# Design review: a nanobody against an MmpS family protein

The starting design was a 120-residue nanobody (VHH), modelled with all three CDRs against strands and loops of an MmpS family transport accessory protein from Micromonospora, or possibly one domain of it. All structures and binding effects here are computed estimates, not measurements.

Target: MTVVYEVTGSGEADIAYFDAESDLIHVDSAKLPWRTTIRTNGASRVRLEADWVDMEYDGLLECTVTISGTGTPVVLKERSYGSIWCAPE

Starting design: QVQLQESGGGLVQPGGSLRLSCAASGSIIHIFRMGWYRQTPGNQRELVATINFNGRTNYADSLKGRFTISRENAENTVYLQMNSLKPEDTAIYYCKYRIKLRSGIIPDYWGQGTQVTVSS

Backbone model:
Amino acid sequence: MTVVYEVTGSGEADIAYFDAESDLIHVDSAKLPWRTTIRTNGASRVRLEADWVDMEYDGLLECTVTISGTGTPVVLKERSYGSIWCAPE
Amino acid sequence: QVQLQESGGGLVQPGGSLRLSCAASGSIIHIFRMGWYRQTPGNQRELVATINFNGRTNYADSLKGRFTISRENAENTVYLQMNSLKPEDTAIYYCKYRIKLRSGIIPDYWGQGTQVTVSS
Repeated sequence: MTVVYEVTGSGEADIAYFDAESDLIHVDSAKLPWRTTIRTNGASRVRLEADWVDMEYDGLLECTVTISGTGTPVVLKERSYGSIWCAPE
Repeated sequence: QVQLQESGGGLVQPGGSLRLSCAASGSIIHIFRMGWYRQTPGNQRELVATINFNGRTNYADSLKGRFTISRENAENTVYLQMNSLKPEDTAIYYCKYRIKLRSGIIPDYWGQGTQVTVSS
């Protein structure tokens, strides 16, 4: 199973996501657009969150989480100002 | 919903210290940001300090080194340690949280304010 995490926007963001072991991984000051790929057995948690490094800036962020390798791919996409969250319900 | 409760304000002599607290309660999925702002009469509310979910802090330049923001995640509480207080630090201090709600929105919440007065 593959999970692709993506954050888009113009600038730098703080990002957190779950890896294949369900550890929460922090990425400080990531240059956007940003992407990483996790290969997992399917038992790991899936969550992506981001916040602008400039906490007084409320620009538009977009996150995308693509889950594939167990039938039809699932794509989660959200857009929000300032802070963004993508996770399965 | 979400409620914020500030505490720790009061009257203190110049050179003294205070510790402000702000606790969040209610239906909270996640806290992205916590911060402190202050306001004097006739002026706009100004940034004091912020901290986010990764622990990144930001301070107003003039306050750097005297004030420290910190958080307690288990209690949904943000703190402001204020040292070497000066009369110009006299203001109403507000906490601000950015919170993910179950509804899917990520609103900002403000506390009601706590008065800090630095006077001899």

Numbering is sequential along each chain, with no antibody scheme applied. In CDR1, I29, H30 and F32 gathered around target W85, while R33 formed salt bridges with target D51 and D58. CDR2 covered the target's D14 and M55, and R98 in CDR3 also paired with target D58. Each mutant was made from, and compared with, the best design so far, called the template.

## 1. Positions 33 and 53

Introducing R to Q at position 33 and F to W at position 53 was predicted to lower binding sharply. No reliable docking emerged, so the new contacts are unknown. Glutamine cannot replace R33's salt bridges, and tryptophan may have been too large for F53's place against target A16 and A50. Either change could have been responsible.

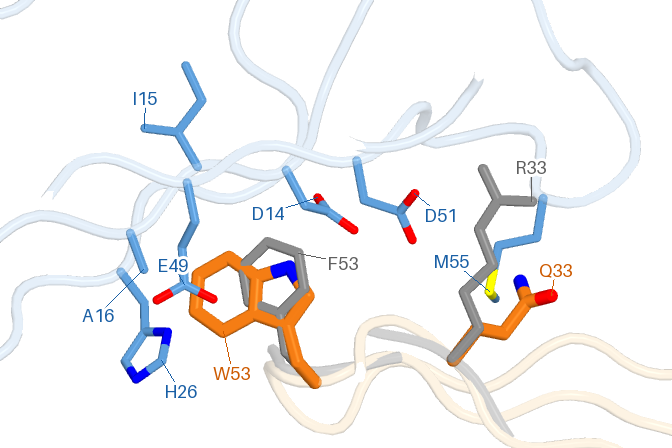
R to Q at position 33 and F to W at position 53, overlaid on the template's pose near target D14, E49, D51 and M55, with old side chains gray, new ones orange and target residues blue. Dashes in these pictures mark polar contacts in a single prediction; a bond that most other predictions lack is treated as absent in the text.

## 2. Positions 30 and 52

The form with H to N at position 30 and N to W at position 52 was predicted to grip far less tightly. Its placement was also uncertain. H30 had hydrogen-bonded to target E49, and N52 to target D14. A shorter side chain might miss the first partner and a bulky ring obstruct the second, but the effects were not separated.

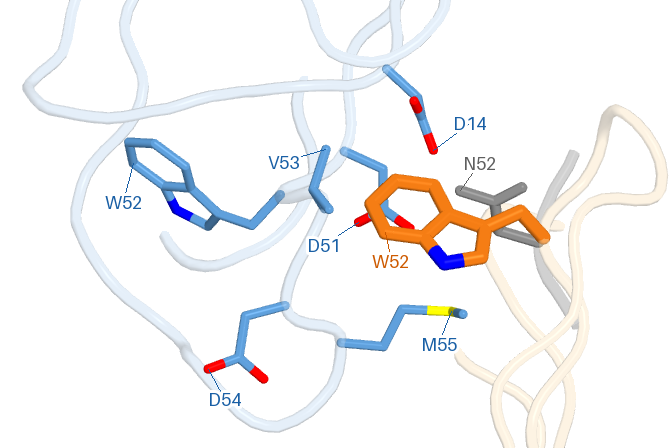
N to W at position 52, overlaid on the template's pose near target D14, D51 and M55.

## 3. Position 50

Changing T to G at position 50 rendered the modelled binder stickier toward the target. The CDR2 threonine had pressed against target M55, which glycine only grazed. Removing the side chain may have made room for the methionine. This mutant became the template.

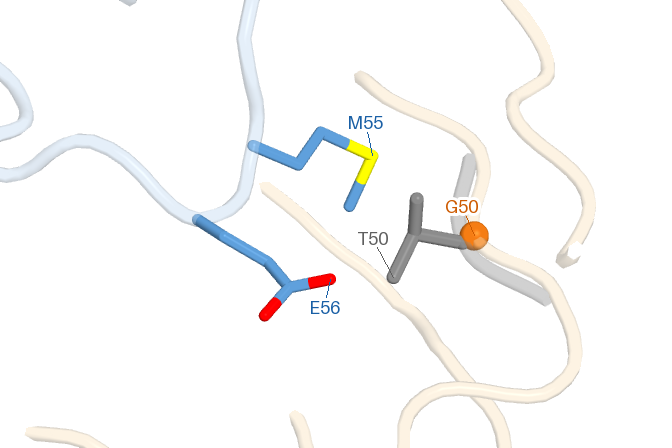
T to G at position 50, beside target M55 and E56.

## 4. Position 54

With N to T at position 54, estimated affinity was close to the template's. The CDR2 asparagine had hydrogen-bonded to target H26 and D28 and the backbone of I15 and V27. Threonine lost these bonds but still lay against target D14 and H26. The bonds apparently added little, perhaps because water satisfies such groups about as well. The template stayed.

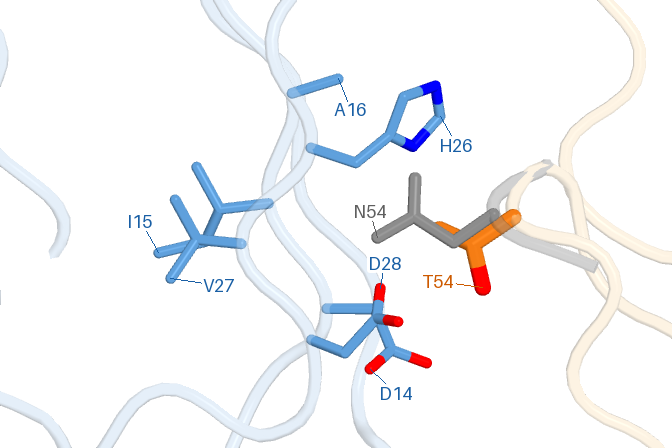
N to T at position 54, near target D14, H26 and D28.

## 5. Positions 33 and 51

Introducing R to F at position 33 and I to M at position 51 greatly lowered predicted binding. Phenylalanine kept contact with target M55 but lost the salt bridges to D51 and D58 and the hydrogen bonds to the target backbone. Binder position 51 hardly reached the target with either residue. The missing arginine was the likelier cause, though it was not tested alone.

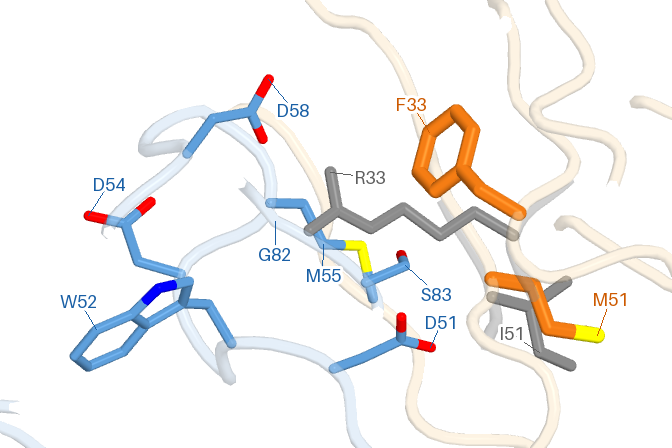
R to F at position 33 and I to M at position 51, near target D51, M55 and D58.

## 6. Position 98

The form with R to Y at position 98 gripped much less tightly in the model. The CDR3 salt bridge to target D58 became a neutral hydrogen bond, and binder F53 and I106 lost contact with target D14 and S83, respectively. This acidic patch seemed to need an opposing charge.

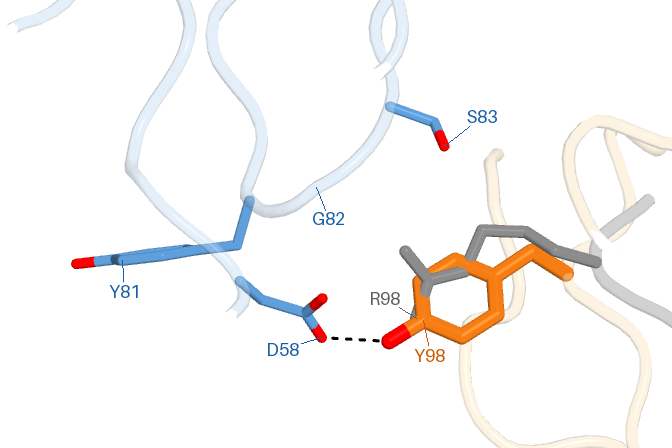
R to Y at position 98, near target D58 and S83.

## 7. Position 51

Changing I to L at position 51 left the binder about equally sticky in the prediction. Both hydrophobic side chains only brushed target M55, so there was little contact to alter. The change was not kept.

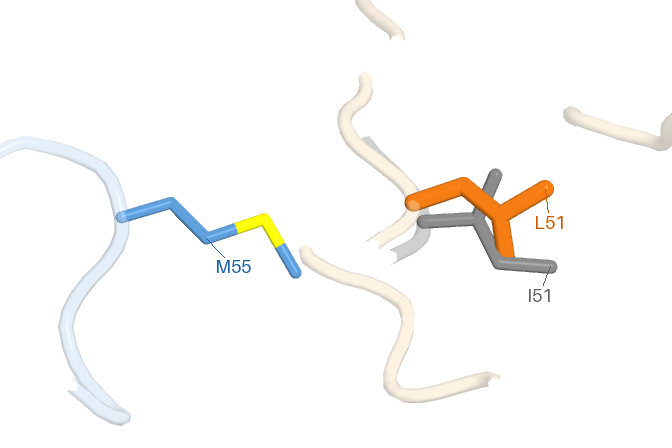
I to L at position 51, with target M55.

## 8. Positions 54 and 58

With N to F at position 54 and N to K at position 58, both in CDR2, estimated affinity exceeded the template's. F54 traded hydrogen bonds for packing against target D14, I15, A16 and H26, while binder F53 lost contact with the first three. N58 had rested on target M55, whereas K58 formed salt bridges with target D54 and E56. Either the added nonpolar surface or the complementary charge could have helped. Both changes entered the template.

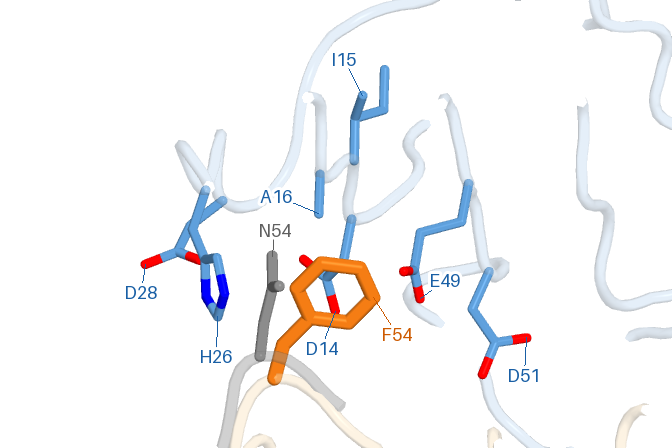
N to F at position 54, near target D14, I15, A16 and H26.

## 9. Position 50

Introducing G to D at position 50 was predicted to lower binding. Aspartate filled the space against target M55, and binder R33 lost its salt bridge to target D58 and its bond to the G82 backbone. Crowding was a plausible cause, perhaps compounded by placing a negative charge near an acidic surface.

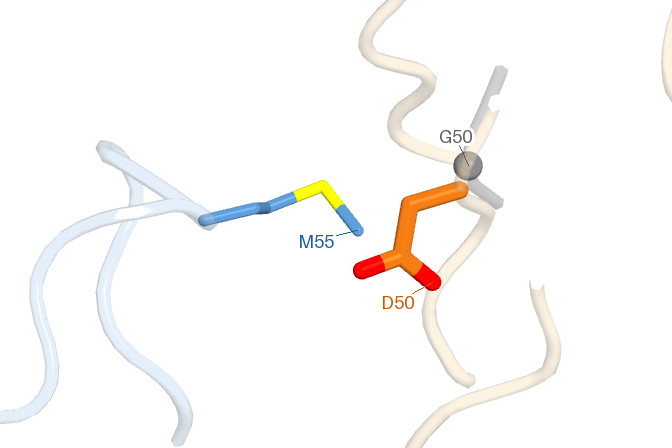
G to D at position 50, beside target M55.

## 10. Position 29

The form with I to F at position 29 was expected to grip about as tightly as the template. Both residues lay against target W85, suggesting that an aliphatic side chain already served this CDR1 contact adequately. Binder F54 picked up contacts and I106 lost some packing, with no clear net effect. I29 stayed.

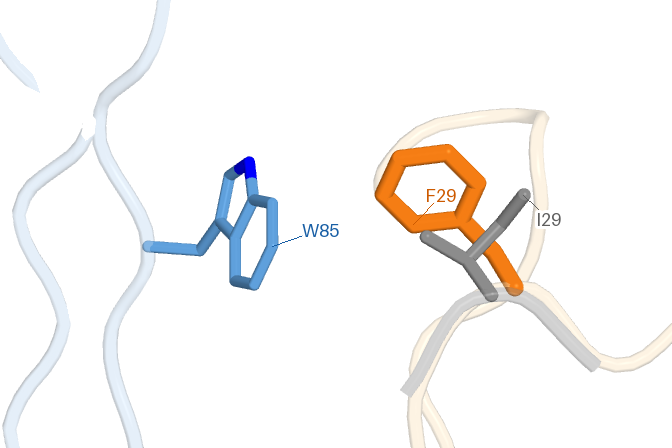
I to F at position 29, beside target W85.

## 11. Position 54

Changing F to I at position 54 made the binder stickier by prediction. Isoleucine kept contact with target D14 and H26, left I15 and A16, and reached D28. Binder F53 regained target D14 and I15, and R33 switched a backbone bond from target G82 to Y57. The smaller hydrophobic residue may have shared the surface better with F53. This mutant became the template.

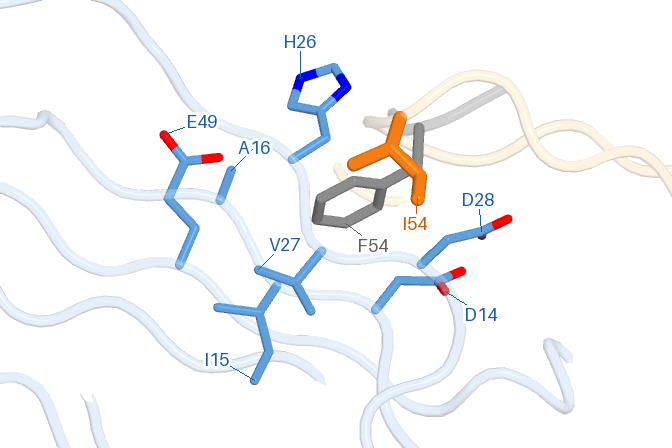
F to I at position 54, near target D14, H26 and D28.

## 12. Position 54

With I to N at position 54, estimated affinity fell below the template's. The original asparagine again hydrogen-bonded to target H26, D28 and the I15 backbone, while binder R98 lost its bond to target S83. As with threonine earlier, the result suggested that hydrogen bonds here were worth little. Compact nonpolar packing seemed to count for more.

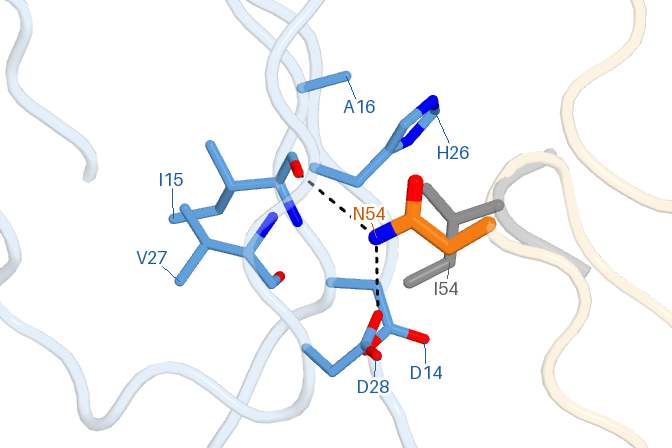
I to N at position 54, near target I15, H26 and D28.

## 13. Position 50

Introducing G to V at position 50 lowered predicted binding. Valine pressed on target M55, and the binder lost contacts from R33 to target Y57, framework L47 to E56, and R98 to S83. Polar, acidic and nonpolar side chains had now all fared worse than glycine, pointing to bulk as the shared problem.

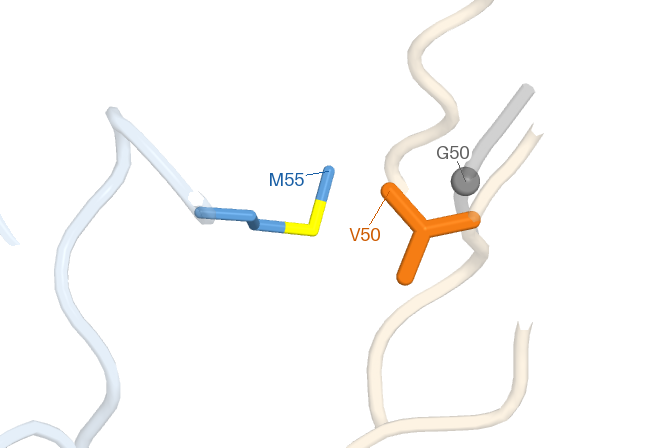
G to V at position 50, beside target M55.

## 14. Positions 32 and 98

The form with F to E at position 32 and R to K at position 98 was predicted to grip far less tightly. F32 had packed against target E49, S83 and W85. Glutamate retained only the S83 contact and put a like charge near E49, while binder I29 and H30 lost contact with target W85 and E49, respectively. K98 kept the salt bridge to target D58 but not the bond to S83. The CDR1 disruption looked more damaging, although neither change was isolated.

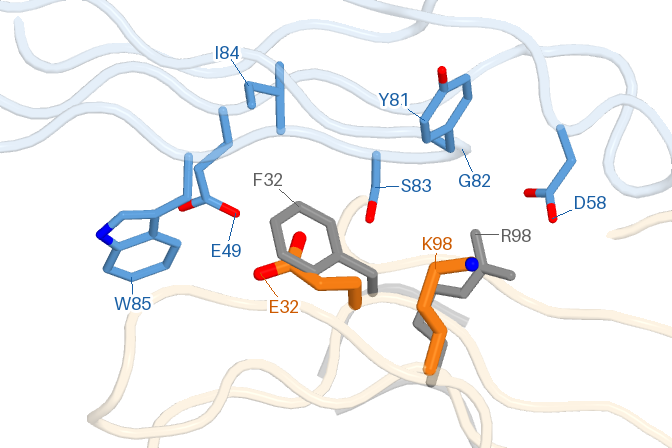
F to E at position 32 and R to K at position 98, near target E49, D58, S83 and W85.

## 15. Position 51

Changing I to V at position 51 left the modelled binder no more or less sticky. Like isoleucine and leucine, valine scarcely met target M55. The template was retained.

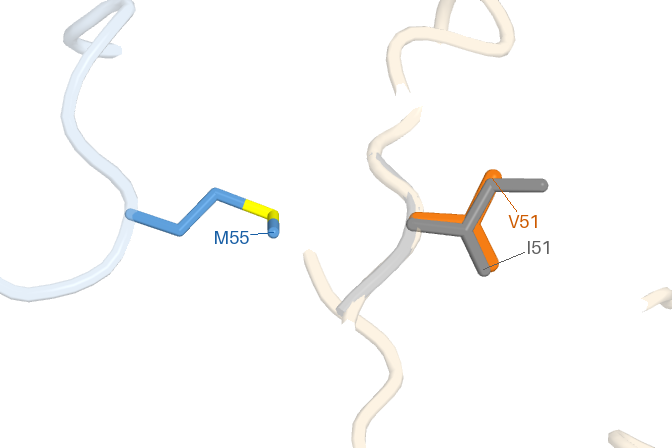
I to V at position 51, with target M55.

## 16. Position 57

With T to S at position 57, estimated affinity stayed near the template's. This CDR2 residue only skimmed target M55 before and after, so its methyl group probably contributed little. The change was not kept.

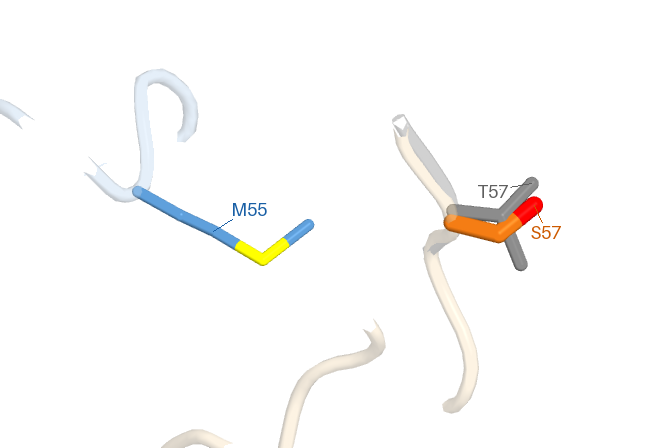
T to S at position 57, with target M55.

## The best design

Mutant 11 was the best overall, with a confidently modelled interface and predicted binding far above the start. It carried T to G at position 50, N to I at position 54 and N to K at position 58.

Final design: QVQLQESGGGLVQPGGSLRLSCAASGSIIHIFRMGWYRQTPGNQRELVAGINFIGRTKYADSLKGRFTISRENAENTVYLQMNSLKPEDTAIYYCKYRIKLRSGIIPDYWGQGTQVTVSS

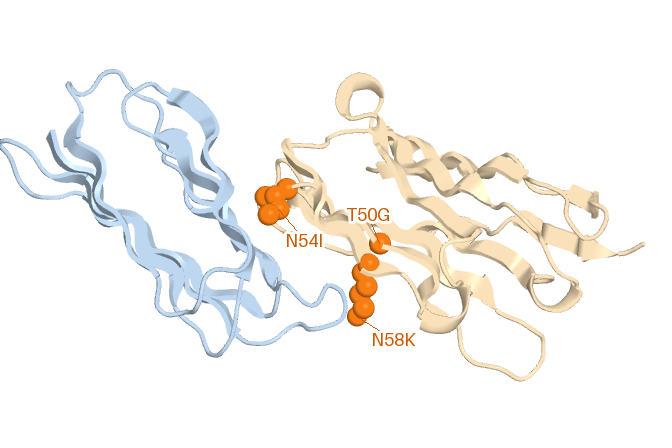
The whole final complex, with the target pale blue, the binder pale orange and side chains that differ from the start as orange spheres.

## What this target wants

The predictions favored positive charge against the target's acidic residues: binder R33 at D51 and D58, R98 at D58, R56 at D14, and K58 at D54. Direct support was strongest for R98, since R33 and K58 changed only alongside other positions and R56 was never varied.

Around those charges, the favored binder had hydrophobic I29 and F32 against target W85, F53 across the strands bearing A16 and A50, and compact I54 beside H26. Its H30 and N52 supplied hydrogen bonds to target E49 and D14. Binder positions 29, 51 and 57 tolerated the modest swaps tried singly, without gain.

The predictions argued against neutral replacements for R98 and probably R33, and more tentatively against an acid at binder position 32 or tryptophan at 52 or 53. They also argued against any of the side chains tried at binder position 50, where glycine appeared to leave room for target M55.